User: The target is replication factor C subunit 5 from lamiids.

Target sequence: MQSTHMASQQITEEAVYLCTGNPLPKDIEQISYWLLNEPFAISCKRISEIKTRKGLALVDIVREVTMFVFKIKMPADVRVQLINEMADVEYRLTFGCNDKLQLGSLISAFTRARSALVAAAK

Starting minibinder sequence: MSRLERLFEKLFSGDYSEEFAEEFSAVREILSKFDEDDEDYEEAFEFFKEYFEELIEEYKERQ

Nothing here comes from an assay; all structures and binding outcomes are computed predictions.

Is complex formation favoured or disfavoured by the binder edits p.Phe34Trp + p.Glu43Arg + p.Phe47Val?

Expert: It is predicted to be strongly disfavoured. In the starting binder, loop residue Phe34 rests against target Ser108 and Arg112. On helix 3, Glu43 hydrogen-bonds to the backbone of target Ala41, and Phe47 nestles among target Phe40, Cys44, Lys100 and Gly104. The variant has no reliable bound structure. Valine may underfill the space Phe47 occupies, but this step cannot separate the edits.

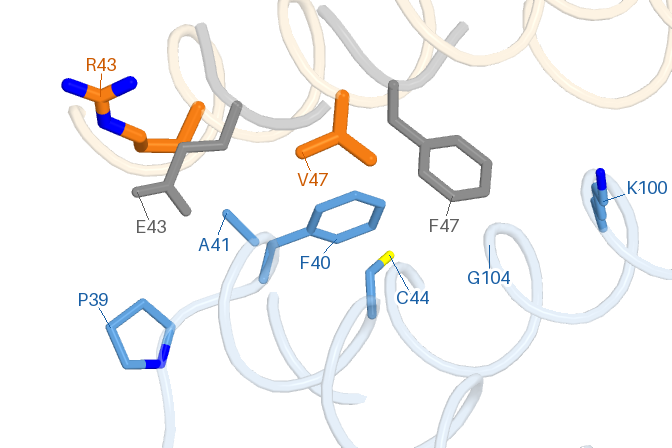
Binder edits p.Phe47Val + p.Glu43Arg, with old side chains gray, new ones orange, and target residues including Phe40, Ala41 and Lys100 blue. The close-ups each come from a single predicted structure, whose polar contacts are dashed; the text counts only contacts that most of the models share.

User: Explain what p.Ile30Leu + p.Tyr51Leu does to binding.

Expert: It impairs predicted binding. Binder Ile30, on helix 2, touches target Ser105, while Tyr51, on helix 3, lies against target Asn98, Lys100 and Leu101. Leucine keeps both positions hydrophobic but changes their shape. The variant cannot be placed confidently, so the contacts leave the cause open.

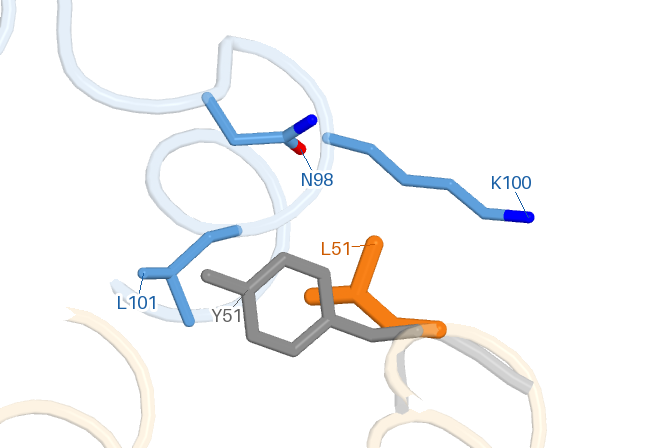
Binder edit p.Tyr51Leu beside target Asn98, Lys100 and Leu101.

User: Is the p.Asp40Trp + p.Phe47Glu variant worse at binding than the running best?

Expert: Yes, it is predicted to be worse. Binder Asp40, on helix 3, hydrogen-bonds to the backbone of target Phe40 and forms a salt bridge with target Arg114. Tryptophan removes that charge, while glutamate puts one into the largely nonpolar site of binder Phe47. Either could hurt, though no dependable pose emerges to show how.

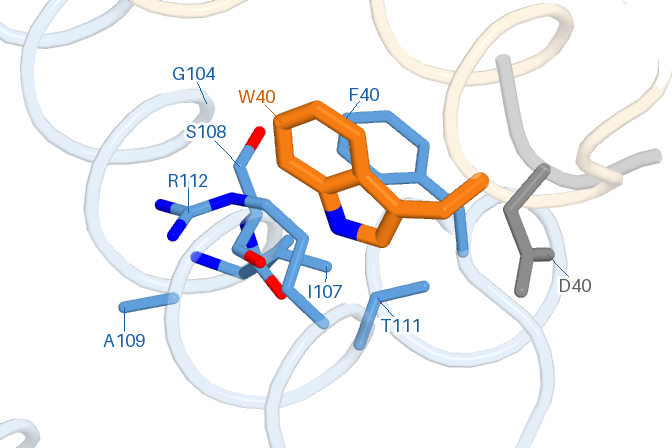
Binder edit p.Asp40Trp, overlaid on the earlier design's pose, near target Phe40, Ser108 and Thr111.

User: Can you tell me whether p.Ala44Arg improves or worsens binding?

Expert: It greatly worsens modelled binding. Binder Ala44, on helix 3, sets its methyl group against target Phe40. The new contacts are uncertain, but a long, charged arginine probably cannot fit so close to that ring.

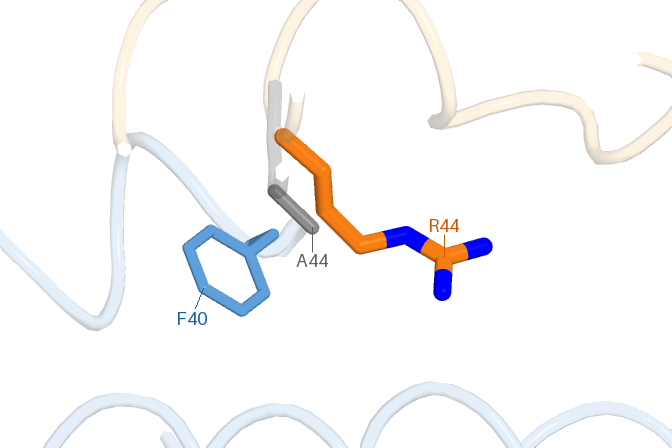
Binder edit p.Ala44Arg, superimposed on the earlier design's pose, beside target Phe40.

User: Does p.Val27Glu weaken binding?

Expert: Yes, it is expected to. Binder Val27, on helix 2, only grazes target Leu101, yet the variant has no convincing bound arrangement. A plausible reason is the cost of stripping water from a carboxylate beside a hydrophobic leucine.

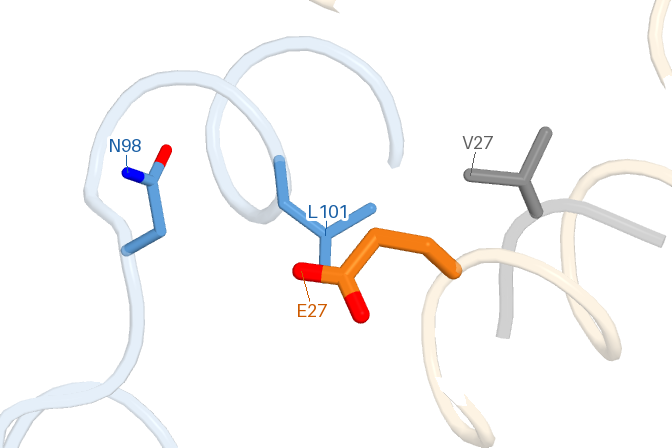
Binder edit p.Val27Glu, overlaid on the earlier design's pose, with target Asn98 and Leu101.

User: Is complex formation favoured or disfavoured by p.Ala26Phe + p.Phe34Tyr + p.Phe47Met?

Expert: Disfavoured, according to the prediction. Binder Ala26, on helix 2, touches target Leu101 and here becomes much bulkier. The binder's loop ring gains a hydroxyl near target Ser108 and Arg112, and a flexible methionine replaces the ring facing target Phe40. Without a trustworthy complex, no single edit can be blamed.

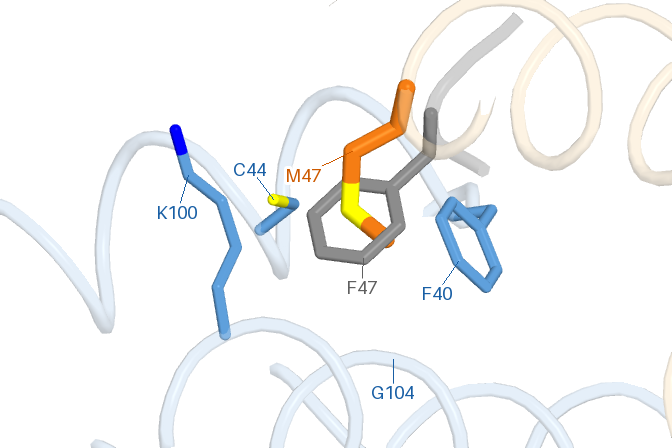
Binder edit p.Phe47Met among target Phe40, Cys44, Lys100 and Gly104.

User: Explain what p.Ala26Ser + p.Lys33Gln + p.Glu50Arg does to binding.

Expert: It impairs computed binding. Binder Lys33, on helix 2, forms a salt bridge with target Glu85, and Glu50, on helix 3, forms one with target Lys100. The edits remove both pairings and put a polar serine by target Leu101. The new arginine may also repel target Lys100, although the variant's placement is unresolved.

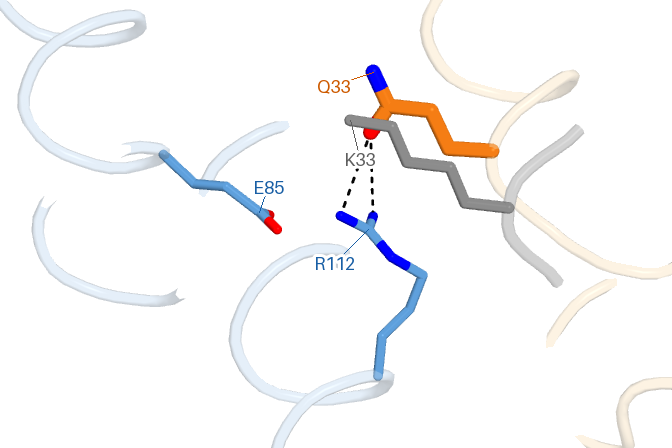
Binder edit p.Lys33Gln with target Glu85 and Arg112.

User: Is the p.Ile30Tyr variant worse at binding than the running best?

Expert: Yes, far worse in the prediction. Binder Ile30 fits against Ser105 on a target helix. No reliable pose is found with tyrosine, whose longer, rigid side chain probably crowds that helix.

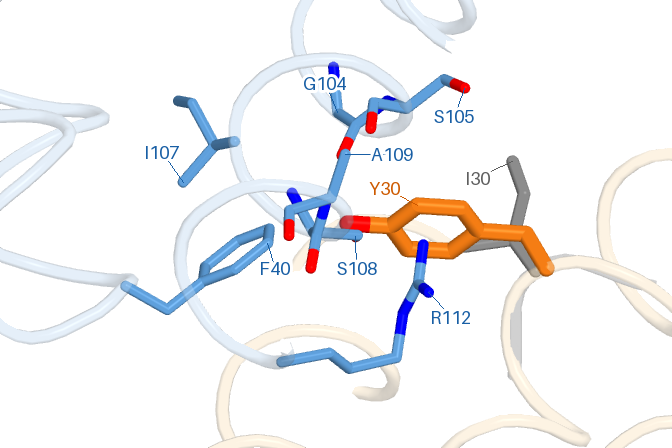
Binder edit p.Ile30Tyr, superimposed on the earlier design's pose, near target Gly104, Ser105 and Ser108.

User: Can you tell me whether p.Phe47Val alone improves or worsens binding?

Expert: It sharply worsens predicted binding. Target Gly104 has no side chain, leaving room for binder Phe47 to reach target Phe40, Cys44 and Lys100. Valine's contacts are unknown, but it is probably too short to span this patch, and its branching suits helices less well. This edit alone could account for the first step's loss.

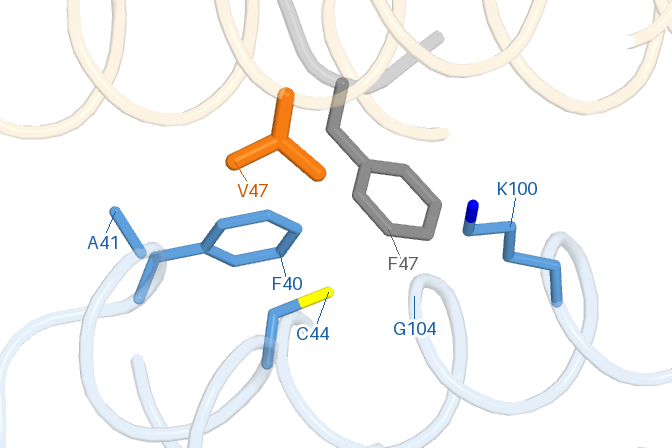
Binder edit p.Phe47Val facing target Phe40, Cys44, Lys100 and Gly104.

User: Does p.Tyr51Val weaken binding?

Expert: No, it is predicted to strengthen it greatly, and this variant becomes the running best. Valine gives up the tyrosine's contact with target Asn98 but keeps Lys100 and Leu101. Binder Glu23 and Val27, on helix 2, now settle against target Leu101, although binder Glu43 loses its hydrogen bond to target Ala41. A compact side chain may let the helices close around that leucine. The earlier leucine at binder position 51 comes paired with p.Ile30Leu, so its own effect is unknown.

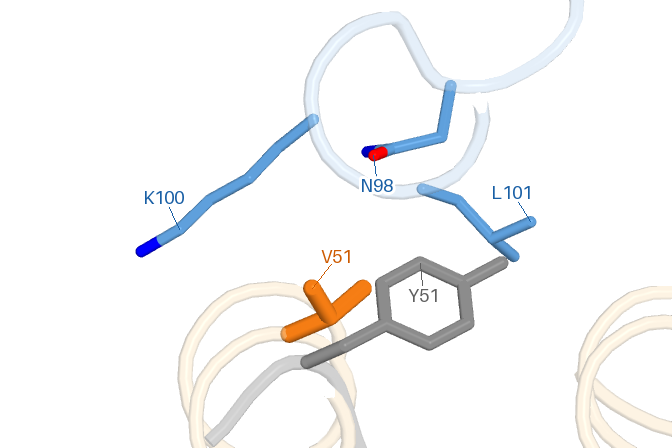
Binder edit p.Tyr51Val beside target Asn98, Lys100 and Leu101.

User: Is complex formation favoured or disfavoured by p.Ala26Glu + p.Phe52Leu?

Expert: Favoured in the prediction, and both edits carry forward. Binder Ala26 only brushes target Leu101 at this stage. Glutamate lies against it, forms a salt bridge with target Arg92 and hydrogen-bonds to target Gln102, while binder Val27 loses its packing there. Binder position 52, on helix 3, has no lasting target contact either way. The new polar partners are a likely explanation, but neither edit is tested alone.

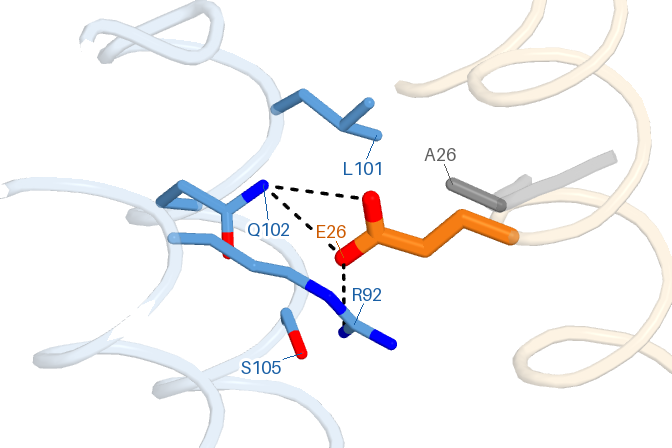
Binder edit p.Ala26Glu with target Arg92, Leu101 and Gln102.

User: Explain what p.Leu11Met + p.Lys33Gln + p.Phe47Tyr does to binding.

Expert: It leaves predicted binding about unchanged, so the running best stays. Binder Lys33, no longer paired with target Glu85, sits near the similarly charged target Arg112, to which glutamine hydrogen-bonds. Binder Tyr47 keeps the ring's contacts and bonds to the backbone of target Lys100. Position 11, on the binder's helix 1, stays off the interface. Losses may offset these gains: binder Phe34 leaves target Arg112, and binder Glu50 loses its salt bridge.

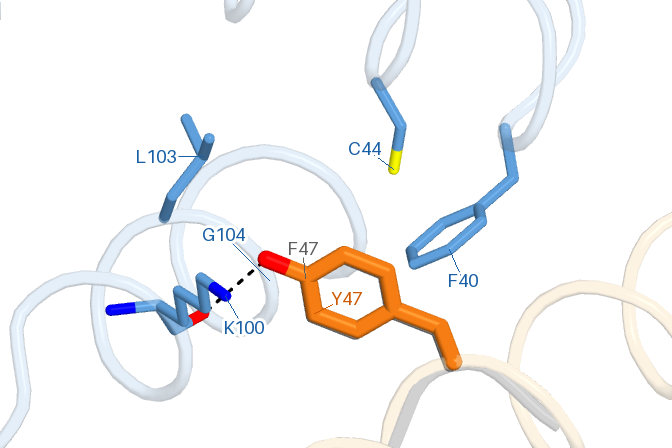
Binder edit p.Phe47Tyr among target Phe40, Cys44, Lys100 and Gly104.

User: Is the p.Lys33Asp + p.Phe47Val + p.Glu50Arg variant worse at binding than the running best?

Expert: Yes, it is computed to be much worse, with no credible bound pose. Aspartate could in principle suit target Arg112, but arginine reverses the charge facing target Lys100, and valine again removes the ring beside target Phe40. Given its earlier effect alone, the valine is the leading suspect.

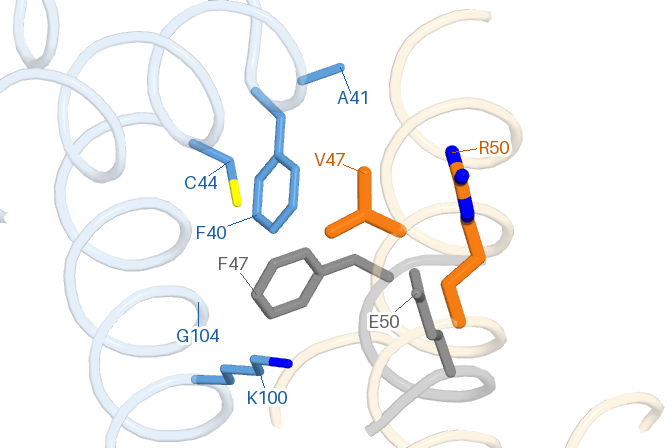
Binder edits p.Phe47Val + p.Glu50Arg near target Phe40, Cys44 and Lys100.

User: Can you tell me whether p.Glu43Gln improves or worsens binding?

Expert: Neither; it looks neutral in the prediction and is not kept. Binder Glu43 touches target Ala41. Glutamine, whose amide can donate hydrogen bonds as well as accept them, adds a bond to that residue's backbone and also touches target Phe40. These additions bring no clear benefit.

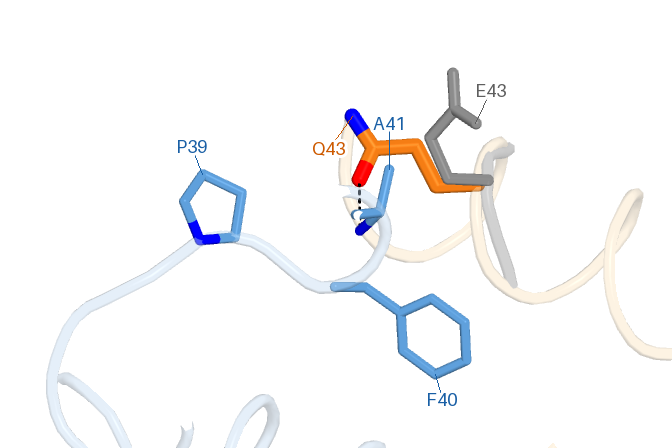
Binder edit p.Glu43Gln beside target Pro39, Phe40 and Ala41.

User: Does p.Lys33Gln + p.Glu43Gln weaken binding?

Expert: No, modelled binding looks unaffected, and the running best stays. Binder Gln33 trades a like-charge encounter with target Arg112 for a hydrogen bond, and Gln43 again bonds to the backbone of target Ala41. Such bonds may do little more than replace those made with water.

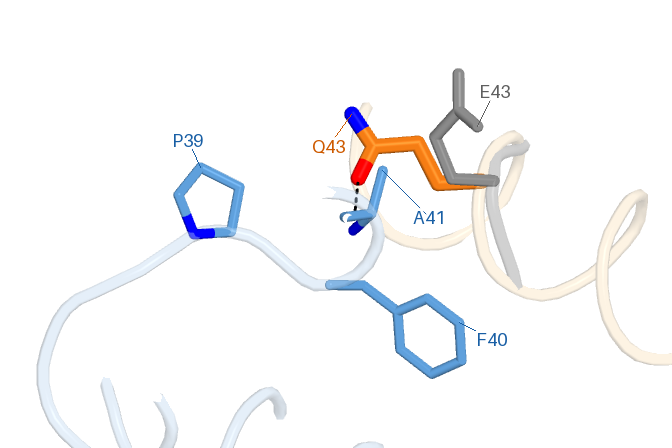
Binder edit p.Glu43Gln with target Pro39, Phe40 and Ala41.

User: Is complex formation favoured or disfavoured by p.Phe47Tyr alone?

Expert: Neither; predicted formation is about the same, so binder Phe47 remains. Tyrosine covers the same target residues and adds a hydrogen bond to the backbone of target Lys100. Set beside the valine result, this suggests that the ring matters and the hydroxyl is merely tolerated.

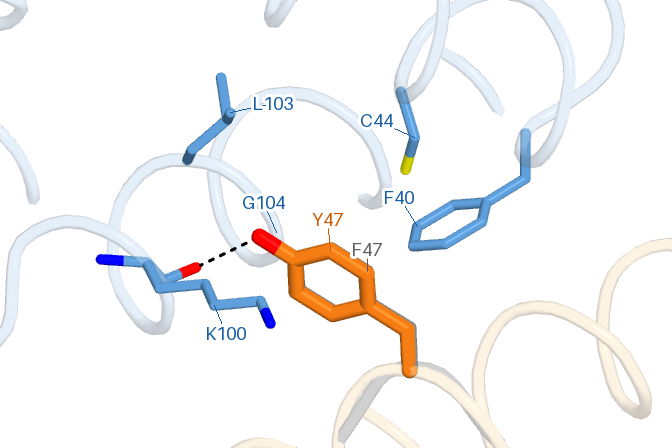
Binder edit p.Phe47Tyr facing target Phe40, Cys44, Lys100 and Gly104.

User: Explain what p.Arg28Tyr + p.Asp37Asn + p.Glu43Gln does to binding.

Expert: It enhances predicted binding, and all three edits join the running best. Binder Gln43 now hydrogen-bonds to the backbones of target Phe40 and Ala41. Binder Val27 regains target Leu101 and binder Phe48 reaches target Phe40, though the salt bridge from binder Glu50 disappears. Binder positions 28, on helix 2, and 37, in a loop, make no persistent target contact before or after. Since p.Glu43Gln alone looks neutral, one or both probably help indirectly, in a way the contacts do not explain.

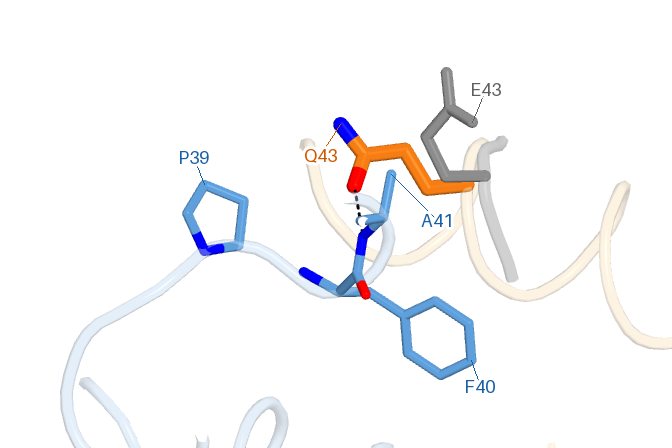
Binder edit p.Glu43Gln near target Pro39, Phe40 and Ala41.

User: Is the p.Met1Pro + p.Glu23Pro + p.Ala44Ile variant worse at binding than the running best?

Expert: Yes, it is predicted to be worse and is not kept. Binder position 1 stays clear of the target. Proline at 23 may distort helix 2: it only skims target Leu101, and binder Val27 loses its hold there too. Binder Ile44 still touches target Phe40, but binder Asp40 loses its packing and hydrogen bond with that residue, perhaps through crowding. Binder Phe34 gains target Thr111 and binder Glu50 recovers its salt bridge, apparently without compensating. Each edit's share is unknown.

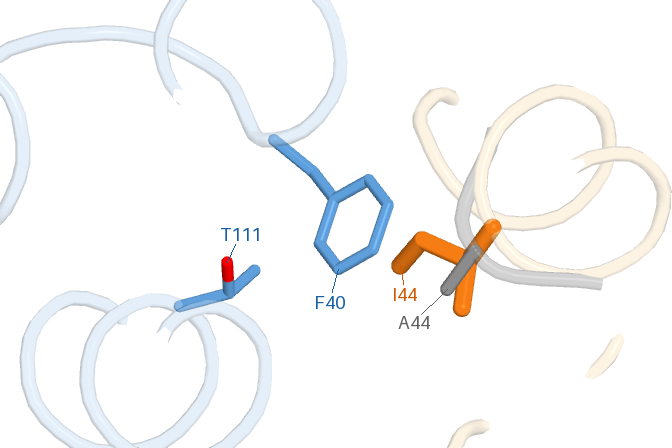
Binder edit p.Ala44Ile beside target Phe40 and Thr111.

User: Which design is best overall, and what does this target want from a binder?

Expert: The best design is: MSRLERLFEKLFSGDYSEEFAEEFSEVYEILSKFDENDEDYEQAFEFFKEVLEELIEEYKERQ

It carries p.Ala26Glu + p.Arg28Tyr + p.Asp37Asn + p.Glu43Gln + p.Tyr51Val + p.Phe52Leu. It is predicted to bind far better than the start, with a confidently modelled interface.

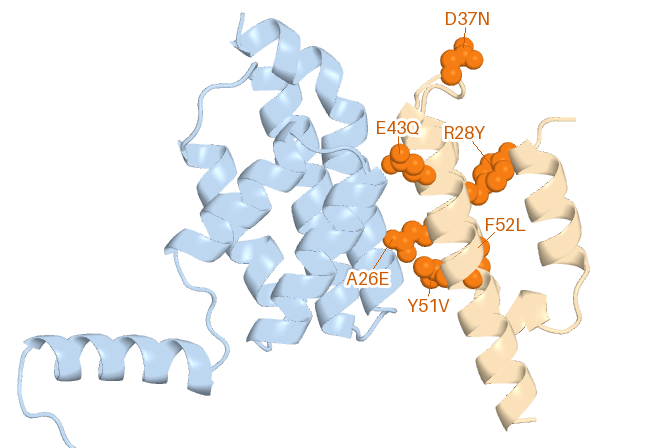
The whole final complex, with the target pale blue, the binder pale orange and side chains that differ from the start as orange spheres.

The predictions favour a binder whose helices 2 and 3 cover two hydrophobic patches. Around target Phe40 and Gly104, they favour an aromatic ring at binder position 47, either phenylalanine or tyrosine, with a small alanine at 44. Around target Leu101, they favour compact valines at binder positions 27 and 51. Binder Phe48 spans both patches, while Ile30 and Phe34 extend the contact to target Ser105, Ser108 and Arg112.

At the polar rim, the favoured design offers Glu26 to target Arg92 and Gln102, Glu54 to target Lys100, and Asp40 and Gln43 to the target backbone around Phe40. None of these is shown to help on its own, and extra hydrogen bonds often leave predicted binding unchanged.

The predictions disfavour valine at binder position 47, arginine at 44, tyrosine at 30 and glutamate at 27. Arginine at 50 and proline at 23 are also suspect, though they appear only alongside other edits. Overall, they favour a close hydrophobic fit, with charges kept where they can reach water or an oppositely charged partner.